Mutating a minibinder against a bacterial DUF1877 domain-containing protein

Target sequence: MLGVHFAITEDQERSLLAADGDDDAVAEILEELEESWDDDQLKVDTDKAWIPIHRCLTDGTLDPDGGAYPLSHAVLGGRHLHEEFYVVYVAAAEVRDVAEALRPLDEDWFRDRFADALRGEDDDFEYTWTNYVDLRGFYDRAAASGRAVLFTAT

Starting binder: DPEIVRLFARFLERQMKAFKIFRGKRPDKKRYNLEEDAELYKDYEKVRGDDRDALLALFERYMGDPEVAEAFRPPLVRALKRRRARAQ

All structures and binding outcomes here come from computed models, not from measurements.

1. What happens when the binder's Ile21, in helix 1, goes to Gly and Arg86, in helix 4, to Leu? The pair is predicted to weaken binding, so the starting design remains the incumbent, the best so far. Ile21 rested against target Glu35, and Arg86 formed a salt bridge with target Glu83. The variant cannot be placed reliably, but Gly has no side chain to offer and Leu has no charge.

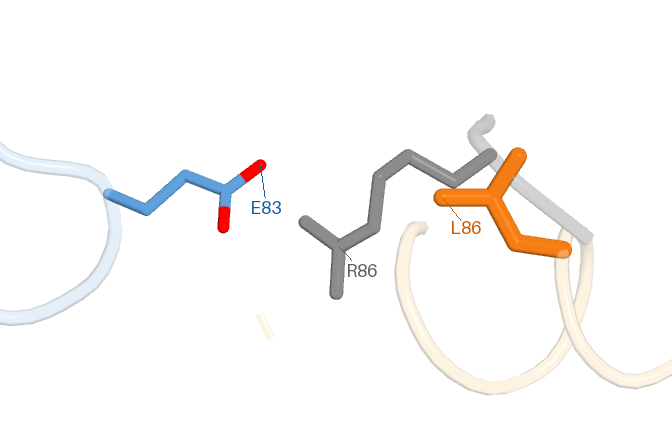
Arg86 to Leu, overlaid on the earlier pose beside target Glu83, with the old side chain gray, the new one orange and the target blue. In every panel, a dashed line is a polar contact in that particular model; the description keeps to bonds found in a majority of the models.

2. How does the binder fare with Lys25 to Phe, Arg26 to Glu and Lys30 to Gln, where helix 1 runs into a loop? The calculation strongly disfavors this step. Lys25 hydrogen-bonded to the backbone of target Glu35, Arg26 paired with target Asp45 and Asp47, and Lys30 with target Asp134. The new pose is uncertain, but trading positive charges for a negative one beside these acids plausibly brings repulsion.

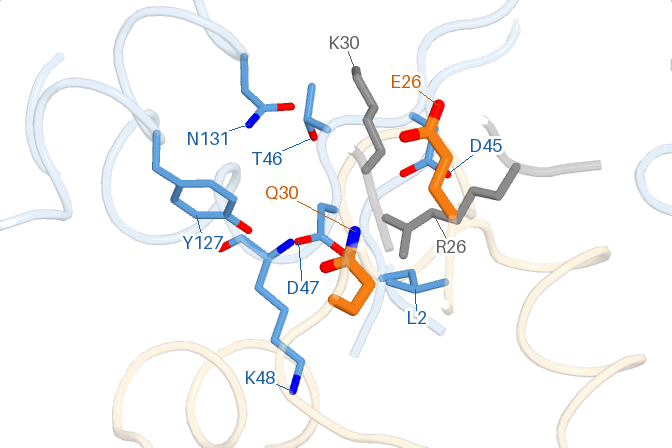
Lys30 to Gln and Arg26 to Glu, overlaid on the earlier pose near target Asp45, Asp47 and Asn131.

3. What about Gln15 to Phe in helix 1, with Ala71 to Gly and Arg78 to Phe in helix 4? Predicted binding is essentially unchanged, and the incumbent stays. Phe15 lies against target Thr154, as Gln did, and position 71 still only grazes the target. Phe78 gives up a hydrogen bond to target His80 and settles among target Leu62, Pro64, Leu76 and Tyr86, so gains and losses may cancel.

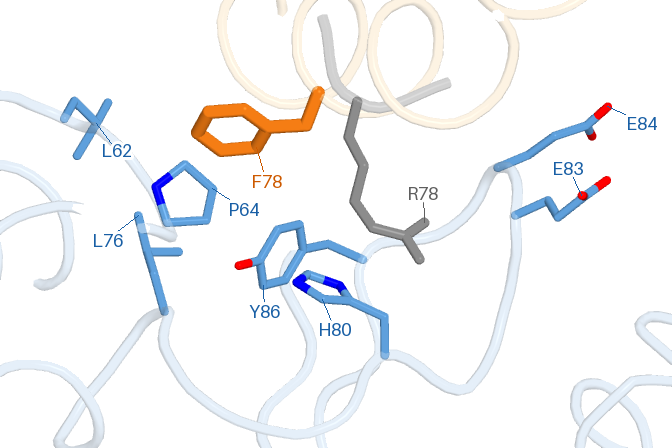
Arg78 to Phe among target Leu62, Pro64, Leu76, His80 and Tyr86.

4. What follows from Glu3 to Asn, Glu36 to Asp and Phe72 to Asp, in helices 1, 2 and 4? They are expected to hurt badly. None of the original residues touched the target steadily, and the variant has no dependable pose, so contacts do not explain this. Replacing an aromatic ring with a charge may disturb the binder's own fold.

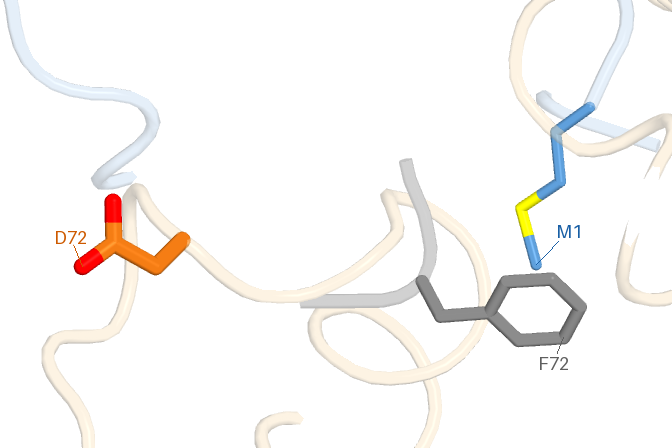
Phe72 to Asp, overlaid on the earlier pose near target Met1.

5. Suppose Arg14 goes to Ile and Ile21 to Pro in helix 1, and Leu34 to Val in helix 2: what then? Binding is predicted to weaken. Arg14 made a salt bridge to target Glu34 and a hydrogen bond to target Thr152, neither of which an Ile side chain can supply. The variant's placement is unclear, and Pro21 could also distort its helix.

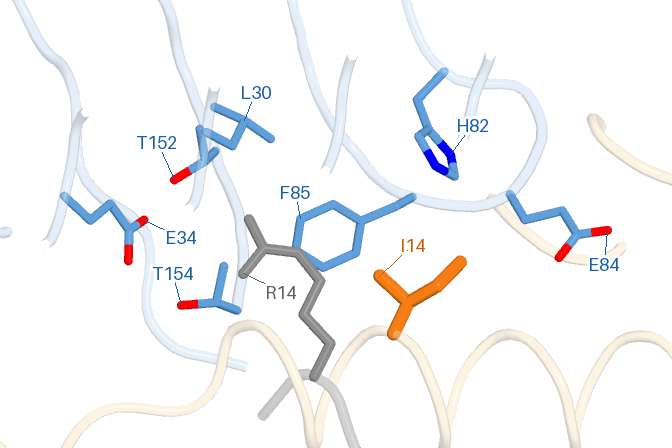
Arg14 to Ile, with target Leu30, Glu34, Phe85, Thr152 and Thr154.

6. How does helix 1 respond to Leu7 to Met, Arg14 to Gln and Lys17 to Gln? The step is predicted to weaken binding greatly. Leu7 leaned on target Glu84, while Arg14 and Lys17 paired with target Glu34 and Glu31. No trustworthy pose emerges, but neutral Gln cannot form salt bridges, a likely cost against this acidic helix.

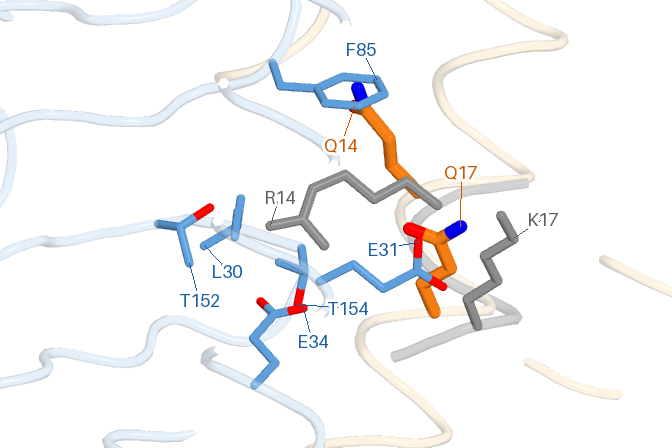
Arg14 to Gln and Lys17 to Gln, overlaid on the earlier pose by target Glu31 and Glu34.

7. What do Arg6 to Gln and Phe11 to Glu in helix 1 do alongside Lys30 to Arg in the loop? The calculation disfavors them and leaves the pose unresolved. Arg6 had no steady partner, and Arg30 preserves the charge that met target Asp134. Phe11 lay against target Met1, Glu84 and Phe85, so one suspect is the new acid near target Glu84.

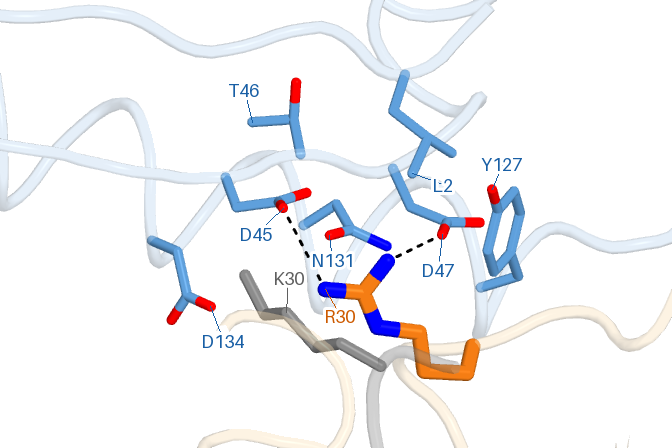
Lys30 to Arg near target Asp45, Tyr127, Asn131 and Asp134.

8. Where do Gln15 to Leu, Glu36 to Asn and Arg82 to Gln, in helices 1, 2 and 4, leave the design? They are expected to hurt considerably. Gln15 touched target Thr154, Glu36 had no lasting contact, and Arg82 formed a salt bridge with target Glu83. Losing that charge may matter, though without a credible pose the cause stays open.

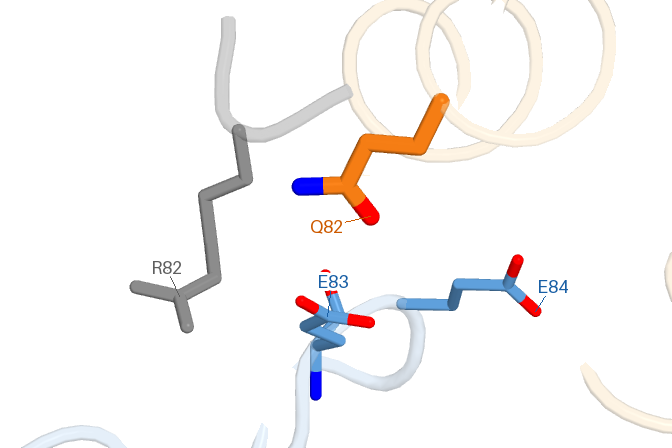
Arg82 to Gln, overlaid on the earlier pose near target Glu83 and Glu84.

9. What comes of Arg26 to Gln and Tyr32 to Leu in the loop, with Pro74 to Phe in helix 4? The step is predicted to strengthen binding, and all its mutations enter the new incumbent. Leu32 keeps Tyr's contact with target Tyr127 and adds backbone hydrogen bonds to target Asp47 and Lys48, perhaps because the loop sits differently. Phe74 meets target Pro64, where Pro met target Leu62. Gln26 gives up the salt bridges to target Asp45 and Asp47, so these seem dispensable here, although the charge reversal in step 2 may be another matter.

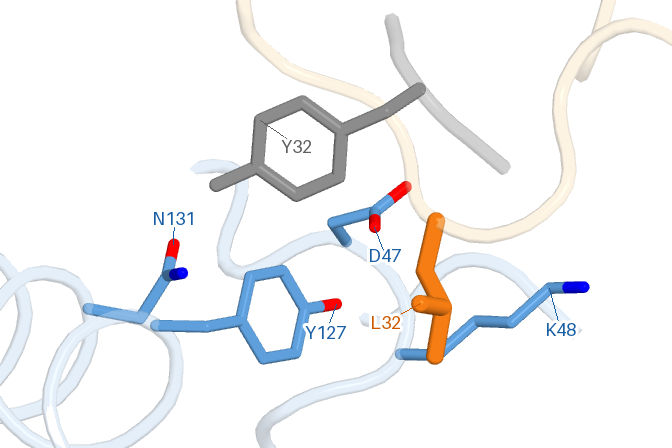
Tyr32 to Leu, with target Asp47, Lys48, Tyr127 and Asn131.

10. And Lys25 to Met at the end of helix 1, with Glu67 to Phe in the loop before helix 4? The calculation favors this pair, and both carry forward. Lys25, by now hydrogen-bonded to the backbone of target Trp37, gives way to a Met lying against target Lys43, where an uncharged, flexible chain may fit more comfortably. Glu67 only brushed target Ile51, and Phe67 finds no steady partner, but the binder's Phe74 now reaches target Leu76.

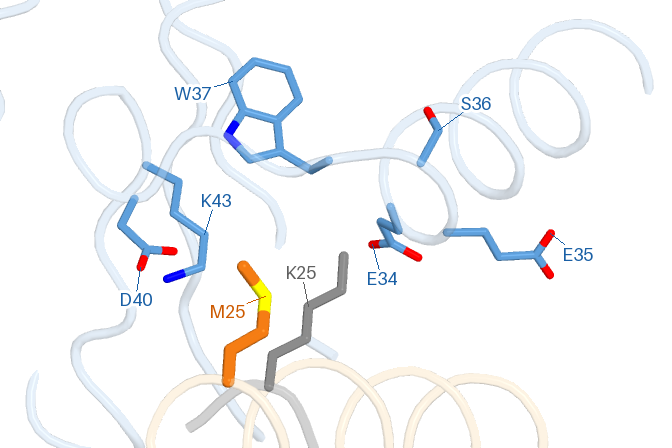
Lys25 to Met near target Glu35, Trp37, Asp40 and Lys43.

11. What is the effect of Gln15 to His in helix 1 and Pro75 to Val in helix 4? They are expected to hurt. His15 keeps Gln's hydrogen bond to the backbone of target Thr154 and also touches target Met1, while Val75 meets that same Met1 as Pro did. The contacts, which even grow elsewhere, do not account for the setback.

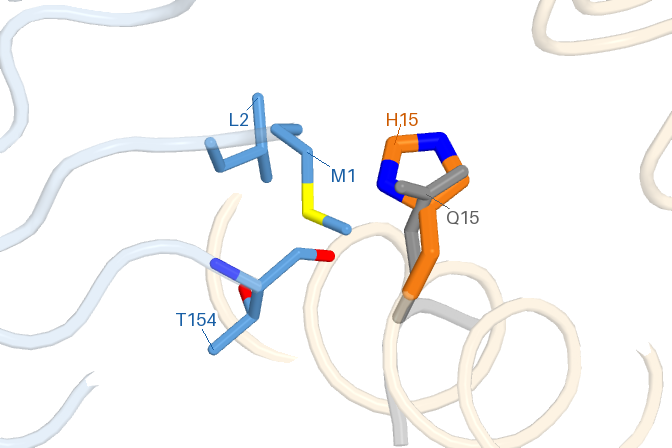
Gln15 to His beside target Met1, Leu2 and Thr154.

12. How do Arg14 to Leu and Lys17 to His play out in helix 1? Predicted binding weakens sharply, with no convincing pose. Arg14 was paired with target Glu34, and Lys17 with target Glu31 and Glu35. Leu is nonpolar and His is mostly neutral, so together with steps 5 and 6 this suggests that this face needs positive charge.

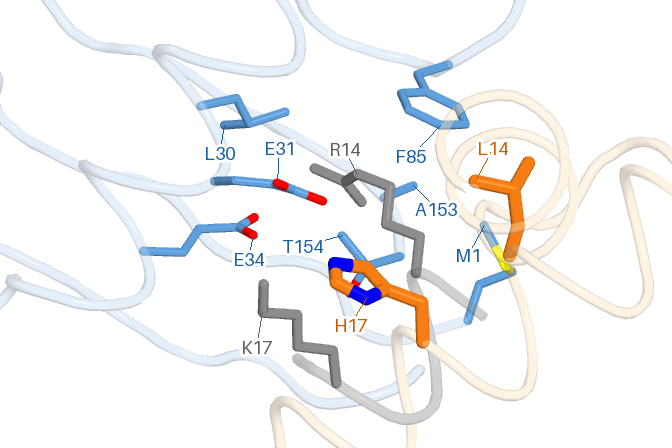
Arg14 to Leu and Lys17 to His, overlaid on the earlier pose near target Glu31, Glu34 and Phe85.

13. What results from Phe11 to Asn and Ile21 to Arg in helix 1, plus Arg78 to Gln in helix 4? The step is predicted to strengthen binding greatly and becomes the incumbent. Asn11 retains Phe's contact with target Phe85 and hydrogen-bonds to the backbone of target Glu84, without the negative charge tried in step 7. Arg21 lies along target Glu35, like Ile, and adds a hydrogen bond to the backbone of target Glu34. Gln78 lets go of target His80 and touches target Pro64 and Tyr86. The binder's Asp37 and Tyr41 also gain bonds to the backbone of target Met1. Better polar pairing may explain the gain, but no single mutation can take the credit.

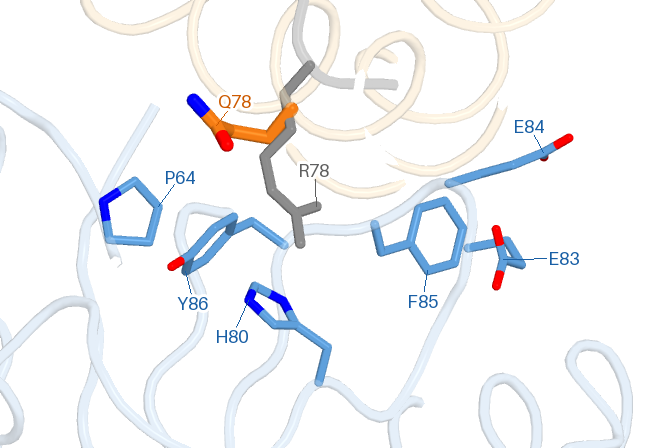
Arg78 to Gln near target Pro64, His80 and Tyr86.

14. What if Arg23 goes to Ala, Leu34 to Pro and Leu55 to Lys, in helices 1, 2 and 3? The calculation heavily disfavors the change and cannot settle on a pose. None of these residues held a steady target contact, so the interface offers no explanation. A helical Pro, or a charge replacing Leu, could destabilize the binder itself.

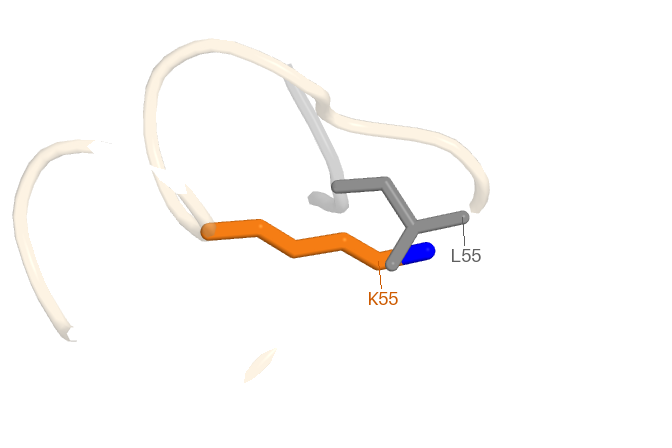
Leu55 to Lys, overlaid on the earlier pose, with no target residue near enough to draw.

15. How does Phe22 to Glu in helix 1 fare with Ala71 to Gly and Arg86 to Ala in helix 4? A large weakening of binding is predicted, and the pose is in doubt. Phe22 nestled against target Leu2, Phe6, Glu34 and Lys43, a partly hydrophobic site that probably suits a carboxylate poorly. Ala71 touched target Met1 and Lys48, and Ala86 cannot keep Arg's salt bridge to target Glu83.

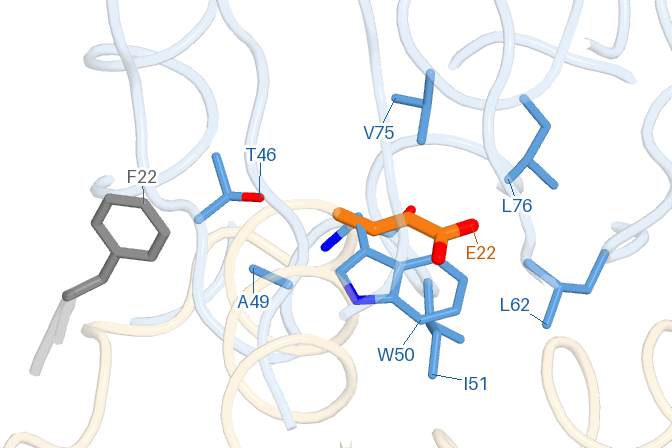
Phe22 to Glu, overlaid on the earlier pose, with target Trp50, Ile51, Leu62 and Leu76.

16. What about Phe22 to Glu with Leu7 to Ile in helix 1 and Arg83 to Lys in helix 4? This too is expected to hurt severely, again with no reliable pose. Leu7 and Arg83 both met target Glu84, and their replacements keep similar chemistry. Suspicion therefore falls on the loss of the ring at position 22, though that mutation is never tested alone.

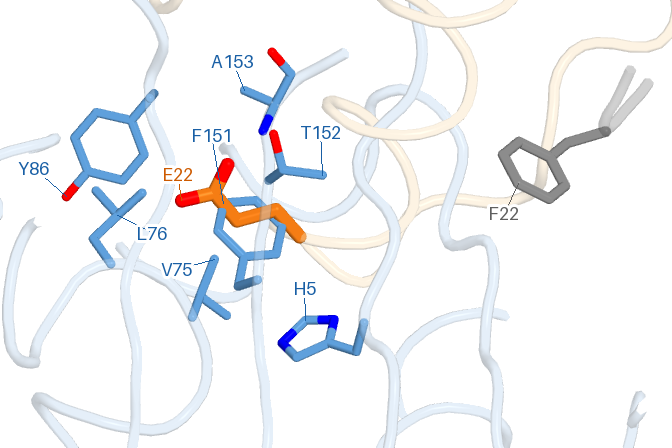
Phe22 to Glu, overlaid on the earlier pose, with target His5, Leu76, Tyr86 and Phe151.

17. What happens with Lys17 to Asn in helix 1 and Ala71 to Phe and Ala79 to Asn in helix 4? The step is strongly disfavored by the calculation. Asn17 loses the salt bridge to target Glu31, and Phe71 trades target Met1 for target Ile51. Asn79 adds a hydrogen bond to the backbone of target Glu84, but the binder's Arg14 and Asp37 lose theirs to target Thr154 and Met1. The larger side chains may shift the binder.

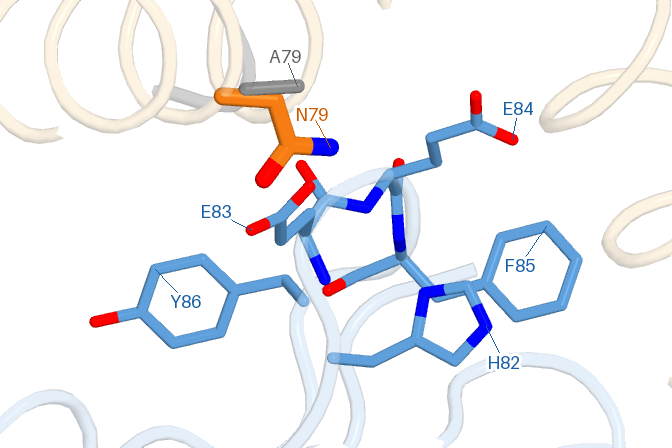
Ala79 to Asn beside target Glu83, Glu84 and Phe85.

18. How do Arg21 to Asn in helix 1, Lys30 to Leu in the loop and Glu70 to Tyr in helix 4 turn out? They are predicted to weaken binding markedly. Asn21 stays near target Glu34 and Glu35 but lacks Arg's hydrogen bond. Leu30 abandons the salt bridge to target Asp124 and the contact with target Tyr127. Tyr70 touches target Ile51 and Leu62 just as Glu did, so the lost polar contacts are the likelier cause.

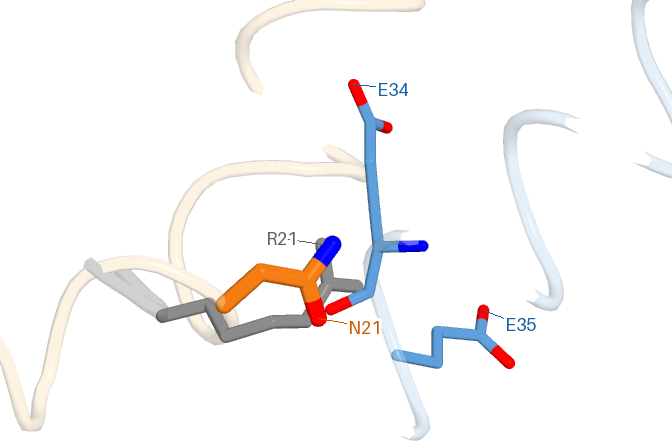
Arg21 to Asn beside target Glu34 and Glu35.

The best design is the incumbent from step 13, which combines the mutations of steps 9, 10 and 13. Its modelled interface is confident, and it is predicted to bind far better than the starting design.

Final binder: DPEIVRLFARNLERQMKAFKRFRGMQPDKKRLNLEEDAELYKDYEKVRGDDRDALLALFERYMGDPFVAEAFRFPLVQALKRRRARAQ

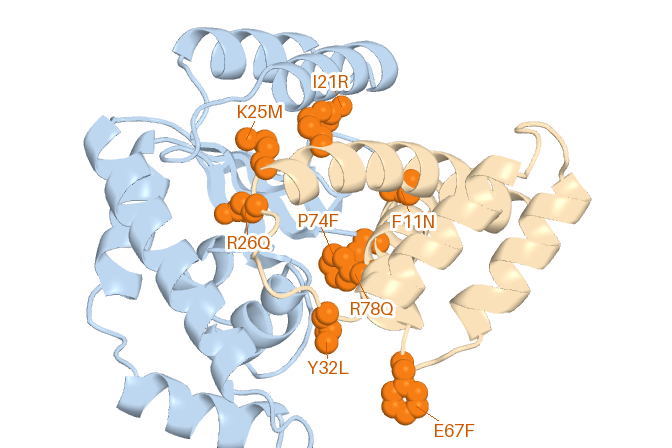
The whole final complex, with the target pale blue, the binder pale orange and side chains changed from the start as orange spheres.

Because mutations came in groups, the lessons for individual positions are inferences. The predictions favor long, positive side chains along the target's acidic surfaces: binder Arg14, Lys17 and Arg21 facing target Glu31, Glu34 and Glu35, binder Lys30 by target Asp124, and binder Arg82 and Arg86 near target Glu83. They favor neutral polar residues at binder positions 11 and 78, with Asn11 reaching the target's backbone.

The favored nonpolar contacts are binder Phe22 against target Leu2 and Phe6, Met25 against target Lys43, Leu32 against target Tyr127, and Phe74 in the patch formed by target Trp50, Leu62, Pro64, Leu76 and Tyr86. The calculations argue against acids at binder positions 11, 22, 26 and 72, against removing the charge at 14 or 17, and against new prolines within helices.